# Antibody Fv design against a putative restriction endonuclease domain-containing protein

The target is a putative restriction endonuclease domain-containing protein from Cyanobacteriota.

Target sequence: MELTAEGDLIIMPPTGGESGIRNSDLNADLVIWNRQTRLGYVFDSSTIFKLPNGAKRSPDVSWVIRERWEALSAEDRRRFPPLCPDFVIELRSETDSLPPLQRKMEEYLANGLRLGWLLDPQTPLAEIYRPDREVETLNFSTQQISPSLSGELVLPEFILDLTSIFHFE

Starting Fv, with heavy (HC) and light (LC) chains each numbered sequentially: VH: EVQLLESGGGLVQPGGSLRLSCAASGFTISDDIMAWVRQAPGKGLEWVSLLFTYVGHTYYADSVKGRFTISRDNSKNTLFLQMNRLRVEDTAVYFCVRSRRYGPLYSDLWGRGTLVTVSS VL: DIQMTQSPSTLSASVGDRVTMTCRASQTVEPLLAWYQQKPGKAPKLLIYQADTLQSGIPSRFSGSGSGTEFTLTISSLQPDDVATYYCQQIYSGRTFGLGTKVEIK

Co-folded model of the target and the binder:
């Protein structure tokens, strides 16, 4: 359940089994990396963030750098955190269309996101969102590219293997 | 049991080429992060190249970029460093190192090193 | 590039002394800092990772501390087996090493 900046309520259908597996694997990879680095905090799809523009969004996977999270009051930590995550993954499920997810990713950028990944196993593709840059698209159906994504300087030495996520077998 | 063994070092003239090998035993290199680190005689440690073997992602120090190529052969469980257009300042002991993908990201396993000498 | 500065470059102490050496980074790298020990003629060995966590099999006389840009390796009671050069390394951006601190027995 989400709210747009305009106050419109969005009710989401339950995640299908394959998307549930993909979401669990994505969260696990990031949590393992984060336990080793201790650079921040990882959040699952049940967490709602109150963005600066007033929208309330629940990314599939999110991460906030330690100093930003720890600067919040105890009250803000217990409620909807009043910040945009530093990093977000949105995973396209069977019931999602691509354009609404792309608009969510642009909204995160406008509200302070430092790095975002939109993962679409159906096409299949990945889109990489960075401030002040055009969206980079990796299309795995027509390219001979190793299917991986780098966390760059936002998530140092986090390299996500997309092979199992996209089921290229 | 778990070990890395480098080979292929030797004397080479400036502008020459060498290929270093690193045989791994007791673990599978395709699951980890592999690297080459060098140490010039009497000097400190310097990262040369890094390979995330599970996805093929590579990094190179600026001093070797375009001249050195890190690679592997998973069927032989072996890491390689192709060194072209060698310079005198490339003279060093070259260590093969491992970092665990699902453990500490630091270099927890080092080979014995192989000496590369670049001189006329 | 993150520059790593170690001090002192050489340290002489007696067996049983408490020995302290420092590593400074040009920007924050906390907690992504490791310490390695290298004995003459040998490959380096990981001692400490994540600034303060002791690697399995390393004697408890070794400890690490620090935050932000400044980190310390301490040997609580120096032993003859501890004669070595000690390197710090960050992995926040790249994987740069310090120039090392050589520890000697008086």
């Amino acid at each position: 359940m989400e709210l747009t900046a305009e106050g419109d309520l969005i009710i989401m259908p339950p995640t299908g089994g394959e998307s549930g597996i993909r979401n669990s694997d994505l969260n696990a990879d990031l949590v393992i990396w984060n336990r080793q680095t201790r650079l921040g905090y990882v959040f699952d799809s049940s967490t709602i963030f109150k963005l600066p523009n007033g929208a309330k969004r629940s990314p599939d996977v999110s991460w906030v750098i330690r100093e930003r999270w720890e600067a919040l009051s105890a009250e803000d930590r217990r409620r909807f955190p009043p910040l945009c995550p530093d990093f977000v993954i949105e995973l396209r499920s069977e019931t999602d269309s691509l354009p609404p997810l792309q608009r969510k990713m642009e909204e995160y950028l406008a509200n302070g996101l430092r790095l975002g990944w939109l993962l679409d196993p159906q096409t299949p593709l990945a889109e990489i969102y960075r401030p002040d840059r055009e969206v980079e698209t990796l299309n795995f159906s027509t390219q001979q590219i190793s299917p991986s994504l780098s966390g760059e300087l936002v998530l140092p030495e986090f390299i996500l293997d997309l092979t199992s996520i996209f089921h290229f077998e | 049991e778990v070990q890395l063994l480098e080979s292929g070092g030797g004397l080479v003239q400036p502008g020459g080429s060498l290929r270093l090998s690193c045989a791994a035993s007791g673990f599978t290199i395709s699951d980890d992060i592999m690297a080459w680190v060098r140490q010039a005689p009497g000097k400190g440690l310097e990262w040369v190249s890094l390979l995330f073997t599970y996805v093929g992602h590579t990094y190179y120090a600026d001093s070797v970029k375009g001249r050195f190529t890190i690679s592997r052969d998973n069927s032989k469980n072996t890491l390689f460093l192709q060194m072209n257009r060698l310079r005198v300042e490339d003279t060093a002991v070259y260590f093969c190192v491992r970092s665990r993908r699902y453990g500490p990201l630091y270099s927890d396993l080092w080979g014995r090193g192989t000496l590369v000498t670049v001189s006329s | 590039d993150i520059q790593m500065t170690q001090s002192p470059s050489t340290l002489s102490a007696s067996v049983g002394d408490r020995v302290t050496m420092t590593c400074r980074a040009s920007q924050t790298v906390e907690p992504l800092l490791a310490w390695y020990q290298q004995k003459p003629g040998k490959a380096p060995k990981l001692l400490i990772y994540q600034a303060d966590t002791l690697q399995s099999g390393i004697p408890s006389r070794f400890s690490g501390s620090g935050s932000g840009t400044e980190f310390t390796l301490t040997i609580s009671s120096l032993q003859p087996d501890d004669v070595a050069t000690y390197y710090c390394q960050q992995i926040y951006s790249g994987r740069t090493f310090g120039l090392g601190t050589k520890v000697e027995i008086k």

Every structure and binding outcome here comes from prediction, with no experimental measurement behind it.

## Trial 1. HC Tyr54Val

HC Tyr54Val, in CDR-H2, gives a large predicted loss of affinity. In the starting design, the tyrosine hydrogen bonds to the backbone of Ile159, on a target strand. The variant has no reliable docked position, so its contacts cannot be read. Valine is short and lacks a polar group, which suggests that it cannot replace the ring's reach or its bond. The starting design remains the parent.

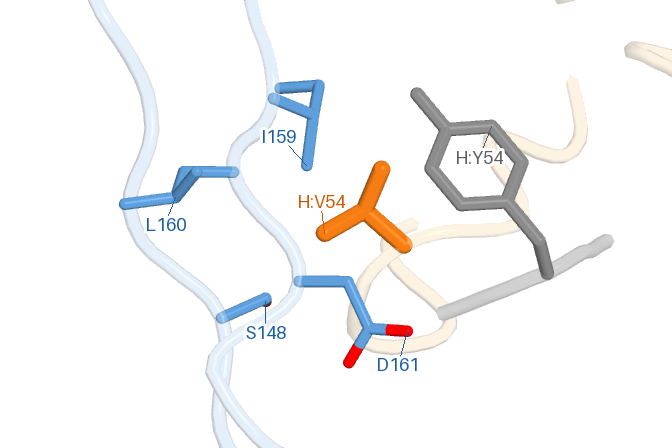
HC Tyr54Val is laid onto the parent's pose, with the old side chain gray, the new one orange, and target Ser148, Ile159, Leu160 and Asp161 blue. Throughout, dashed lines are the polar contacts of just the one model drawn; the text goes by what most predictions agree on, which may be fewer bonds.

## Trial 2. LC Glu30Tyr

With LC Glu30Tyr, in CDR-L1, predicted affinity increases. The glutamate only grazes target Leu39, whereas the tyrosine packs against both Leu39 and Ile65. An aromatic ring probably suits this hydrophobic patch better than a carboxylate, which is costly to remove from water.

Elsewhere, LC Gln50 moves its hydrogen bond from the backbone of target Gln36 to that of Thr37, and LC Tyr92 gains one to the backbone of target Leu153. This variant becomes the parent.

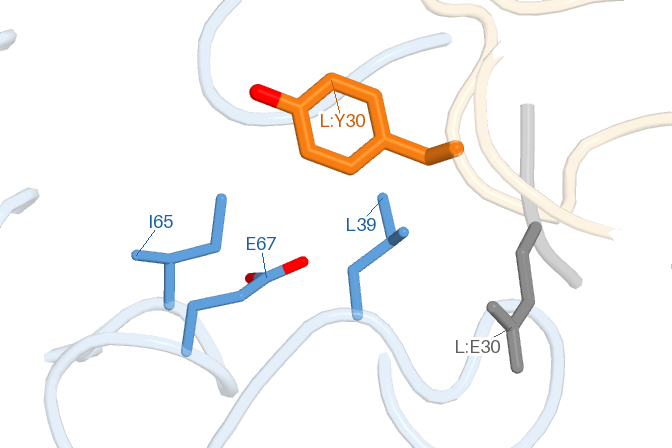
LC Glu30Tyr is shown with target Leu39, Ile65 and Glu67.

## Trial 3. HC Tyr102Phe

HC Tyr102Phe, in CDR-H3, is predicted to be deleterious. Both rings rest on Ile32 in a target helix, so the local contacts do not explain the loss. The differences lie farther away: LC Tyr30 loses its packing on target Leu39 and Ile65, and LC Gln50 bonds to the target's Gln36 backbone again. Removing the hydroxyl may subtly change how the Fv sits. The parent is kept.

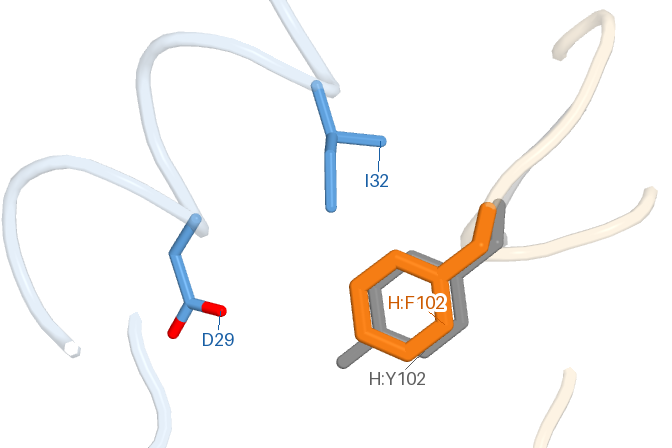
HC Tyr102Phe is shown with target Asp29 and Ile32.

## Trial 4. HC Tyr54Arg/LC Tyr30Lys

The HC Tyr54Arg/LC Tyr30Lys variant is far less likely to bind, by the model. In the parent, HC Tyr54 bonds to the backbone of target Ile159, and LC Tyr30 covers target Leu39 and Ile65. No dependable pose emerges for the variant. Flexible, charged side chains are plausibly poor replacements for rings beside these hydrophobic residues, although either substitution could be responsible. Neither is retained.

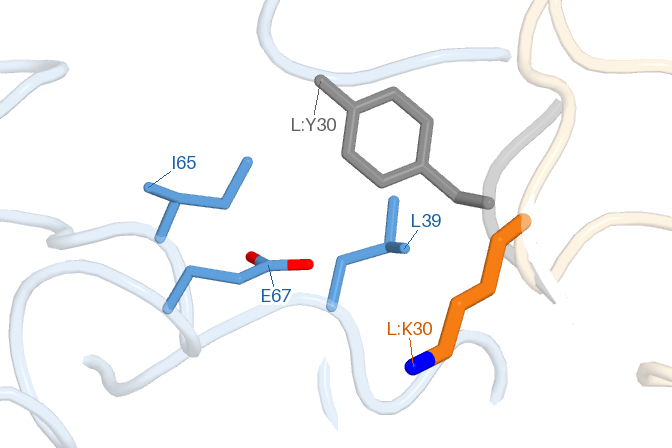
LC Tyr30Lys is overlaid on the parent's pose beside target Leu39, Ile65 and Glu67.

## Trial 5. HC His57Trp/LC Leu32Tyr

HC His57Trp/LC Leu32Tyr is predicted to be severely damaging. In CDR-H2, HC His57 hydrogen bonds to target Ser148 and packs against it and Ile159. In CDR-L1, LC Leu32 nestles among target Thr37, Leu39 and Pro156. Both replacements are bulkier and may crowd sites that are already filled, but the variant's placement is too uncertain to confirm this or to separate their effects. The parent stands.

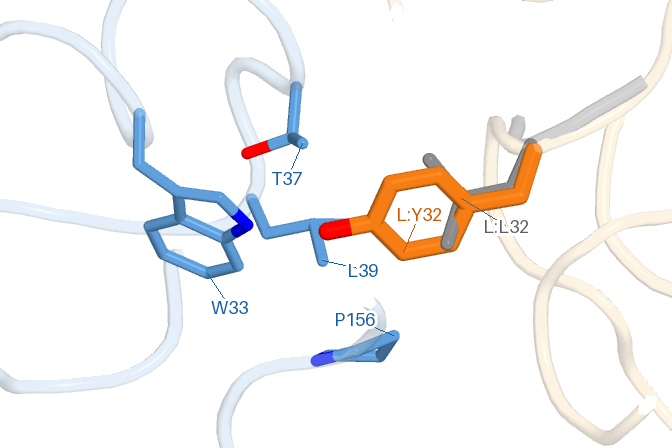
LC Leu32Tyr is superimposed on the parent's pose with target Trp33, Thr37, Leu39 and Pro156.

## Trial 6. HC Ile33Val/LC Ser93Thr

Predicted affinity decreases with HC Ile33Val/LC Ser93Thr. Neither residue at HC position 33, in CDR-H1, makes a persistent contact with the target. In CDR-L3, LC Ser93 only brushes target Leu153, while threonine packs against it.

Along with this new contact, however, LC Pro31, Leu32 and Tyr92 lose their packing on target Leu39, Pro156 and Leu153, respectively. The branched threonine may displace its neighbors, though an indirect effect of the smaller HC residue is also possible. The pair is dropped.

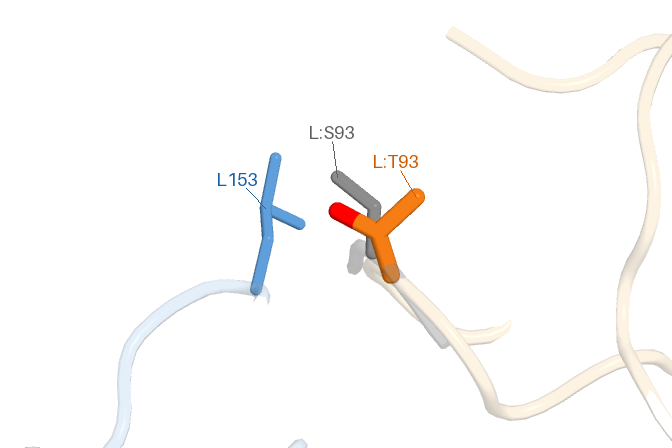
LC Ser93Thr is shown beside target Leu153.

## Trial 7. HC Phe52Tyr/LC Tyr30Thr

HC Phe52Tyr/LC Tyr30Thr brings a predicted loss. In CDR-H2, the parent's phenylalanine packs on target Glu157 and Ile159. Tyrosine keeps the Ile159 contact and hydrogen bonds to Glu157, and CDR-H3 picks up contacts with target Gln36.

At LC position 30, threonine hardly reaches target Leu39 and leaves Ile65 uncovered. LC Leu32 also loses its contact with target Leu39. The lost hydrophobic packing probably outweighs the new bonds, and the parent is unchanged.

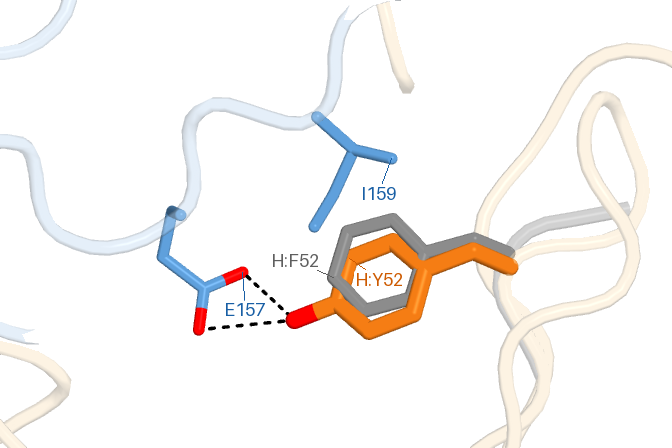
HC Phe52Tyr is shown with target Glu157 and Ile159.

## Trial 8. HC Phe52Tyr/LC Ser93Ala

HC Phe52Tyr/LC Ser93Ala is predicted to be beneficial. HC Tyr52 hydrogen bonds to target Glu157 while preserving the phenylalanine's packing on both Glu157 and Ile159. LC Ala93, like the serine, makes only glancing contact with target Leu153. The backbones of HC Arg101 and Gly103 gain bonds to target Gln36, against which HC Leu105 now packs.

A hydroxyl facing a carboxylate is the likeliest source of the gain, though neither substitution is tested alone. The contrast with trial 7 also points to the value of keeping LC Tyr30. Both substitutions enter the parent.

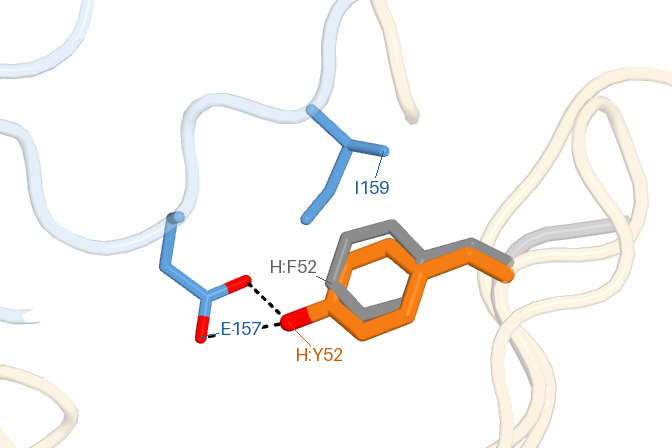
HC Phe52Tyr is drawn alongside target Glu157 and Ile159.

## Trial 9. HC Tyr52Leu/LC Tyr30Leu

Under HC Tyr52Leu/LC Tyr30Leu, predicted affinity decreases sharply, and the model finds no convincing binding arrangement. Leucine cannot reproduce the bond from HC Tyr52 to target Glu157, and it may be too short to span target Leu39 and Ile65 as LC Tyr30 does. Hydrophobicity alone appears insufficient at one or both sites. Both tyrosines stay.

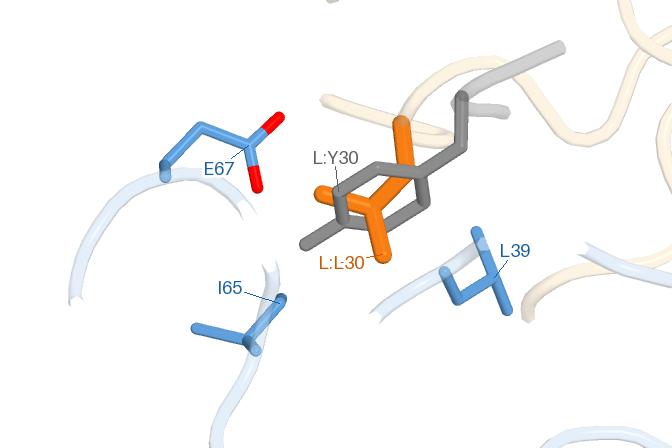
LC Tyr30Leu is shown with target Leu39, Ile65 and Glu67.

## Trial 10. HC Tyr54Leu/HC Leu105Asn

A large predicted loss follows HC Tyr54Leu/HC Leu105Asn. In the current parent, HC Tyr54 packs on target Ile159, and HC Leu105, in CDR-H3, leans on target Gln36. The variant cannot be placed with confidence. Losing the ring at HC position 54 is a reasonable suspect given trial 1, but the more polar asparagine may contribute. The parent is retained.

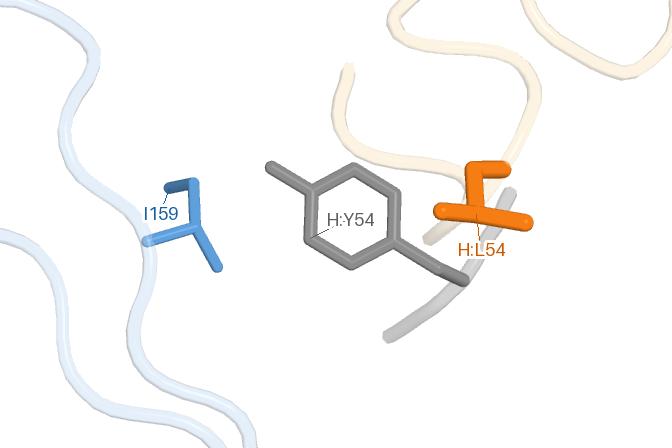
HC Tyr54Leu is shown next to target Ile159.

## Trial 11. HC Tyr54Leu/HC Val55Leu

By the model, HC Tyr54Leu/HC Val55Leu makes binding much less likely, with no trustworthy pose. The pair removes the ring from target Ile159 and enlarges the neighboring CDR-H2 residue. In the parent, HC Val55 fits against target Ser148, Ile159 and Asp161, and its backbone bonds to target Ser146. Leucine might overfill that space, but HC Tyr54Leu could account for the result by itself. Neither is carried forward.

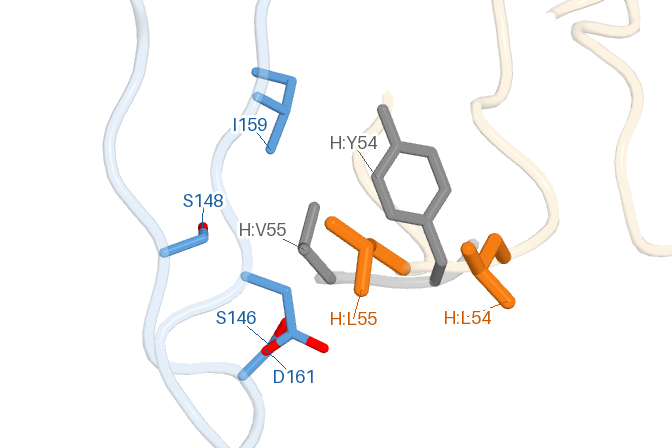
HC Val55Leu and HC Tyr54Leu are shown with target Ser146, Ser148, Ile159 and Asp161.

## Trial 12. HC Tyr54Trp/HC His57Arg

HC Tyr54Trp/HC His57Arg yields a predicted gain. Where the tyrosine only packs on target Ile159, tryptophan also hydrogen bonds to its backbone. Arginine keeps the histidine's contacts with target Ser148 and Ile159, adds a bond to the Ser148 backbone, and extends to target Leu149.

Both side chains combine packing surface with NH donors, which probably suits the exposed backbone of these strands, although their individual shares are unknown. CDR-H3 meanwhile gives up its bonds and packing at target Gln36, and HC Arg101 forms a salt bridge with target Asp29. This variant becomes the parent.

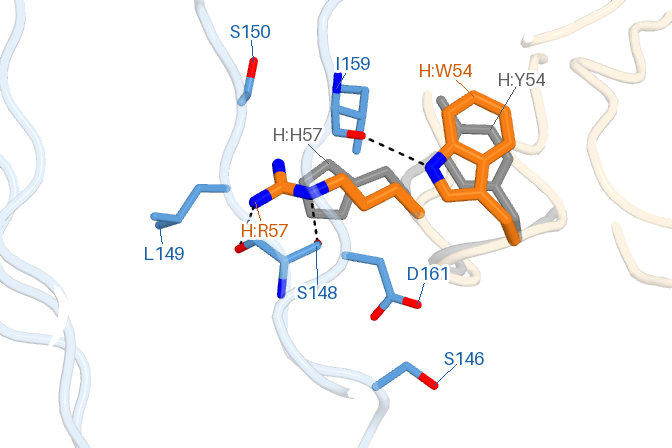
HC His57Arg and HC Tyr54Trp are shown with target Ser146, Ser148, Leu149, Ser150, Ile159 and Asp161.

## Trial 13. HC Arg57Ile/LC Tyr30Asp

HC Arg57Ile/LC Tyr30Asp is predicted to be strongly deleterious. Isoleucine loses the arginine's hydrogen bonds and only skims target Ser148 and Ile159. Aspartate makes marginal contact with target Leu39 and none with Ile65, while LC Tyr92 lets go of target Leu153. Both ends of the interface appear to loosen, and new contacts from LC Gln50 to target Gln36 and Arg38 do not compensate. The parent is kept.

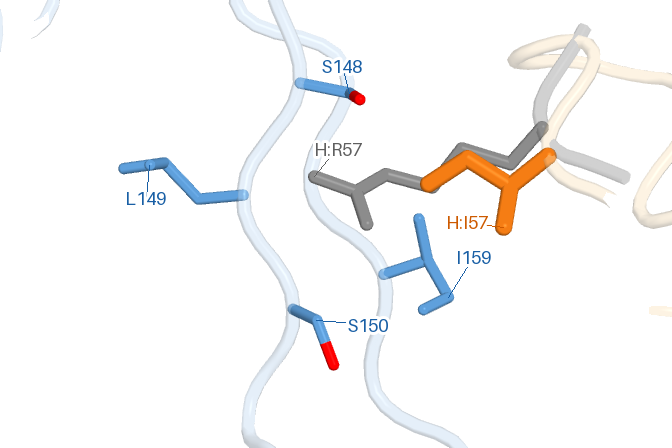
HC Arg57Ile is shown with target Ser148, Leu149, Ser150 and Ile159.

## Trial 14. HC Pro104Ala/LC Tyr92Phe

HC Pro104Ala/LC Tyr92Phe is predicted to be roughly neutral. In CDR-H3, the proline lightly touches target Gln36, and alanine has no lasting contact. In CDR-L3, phenylalanine keeps the packing on target Leu153 and Pro156 but loses the tyrosine's bond to the Leu153 backbone. Other CDR-H3 residues regain their contacts with target Gln36. Either the lost bond matters little or these changes offset it. The parent stays.

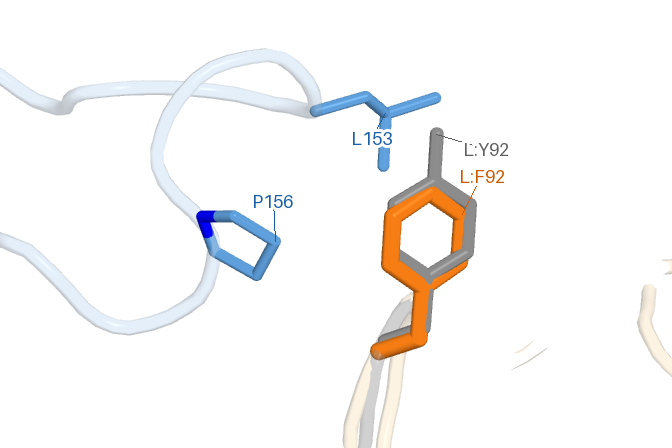
LC Tyr92Phe is shown with target Leu153 and Pro156.

## The resulting design

The best design comes from trial 12 and carries HC Phe52Tyr/Tyr54Trp/His57Arg and LC Glu30Tyr/Ser93Ala. Its interface is modelled with confidence, and its predicted affinity is far higher than that of the starting Fv.

Final sequence: VH: EVQLLESGGGLVQPGGSLRLSCAASGFTISDDIMAWVRQAPGKGLEWVSLLYTWVGRTYYADSVKGRFTISRDNSKNTLFLQMNRLRVEDTAVYFCVRSRRYGPLYSDLWGRGTLVTVSS VL: DIQMTQSPSTLSASVGDRVTMTCRASQTVYPLLAWYQQKPGKAPKLLIYQADTLQSGIPSRFSGSGSGTEFTLTISSLQPDDVATYYCQQIYAGRTFGLGTKVEIK

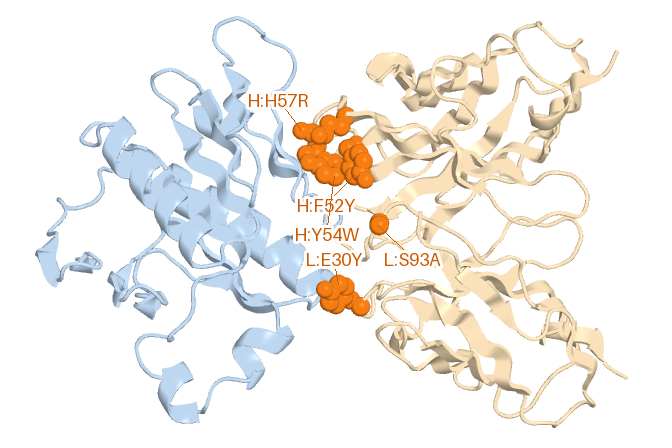
The whole final complex is shown with the target pale blue, the binder pale orange, and side chains that differ from the start as orange spheres.

## What the predictions favor

Against the target surface around Ser148, Glu157 and Ile159, the predictions favor CDR-H2 side chains that both pack and donate hydrogen bonds: tyrosine at HC 52, a large aromatic at HC 54 and arginine at HC 57. Compact HC Val55 sits among them. The evidence is firmest at HC 54, where every nonaromatic replacement accompanies a large predicted loss.

On the light chain, they favor tyrosine at LC 30 over target Leu39 and Ile65, leucine at LC 32, a ring at LC 92 against target Leu153 and Pro156, and a small residue at LC 93. HC Tyr102 is preferred to phenylalanine beside target Ile32. HC Arg101 and LC Arg95 supply salt bridges to target Asp29 and Glu157, respectively, though neither is tested by substitution. Contacts with target Gln36 come and go without tracking the outcome.

The predictions disfavor replacing the rings at HC 52, HC 54 and LC 30 with aliphatic, small or charged side chains. More tentatively, since these substitutions are tried only in pairs, they argue against tryptophan or isoleucine at HC 57 and extra bulk at HC 55, LC 32 or LC 93.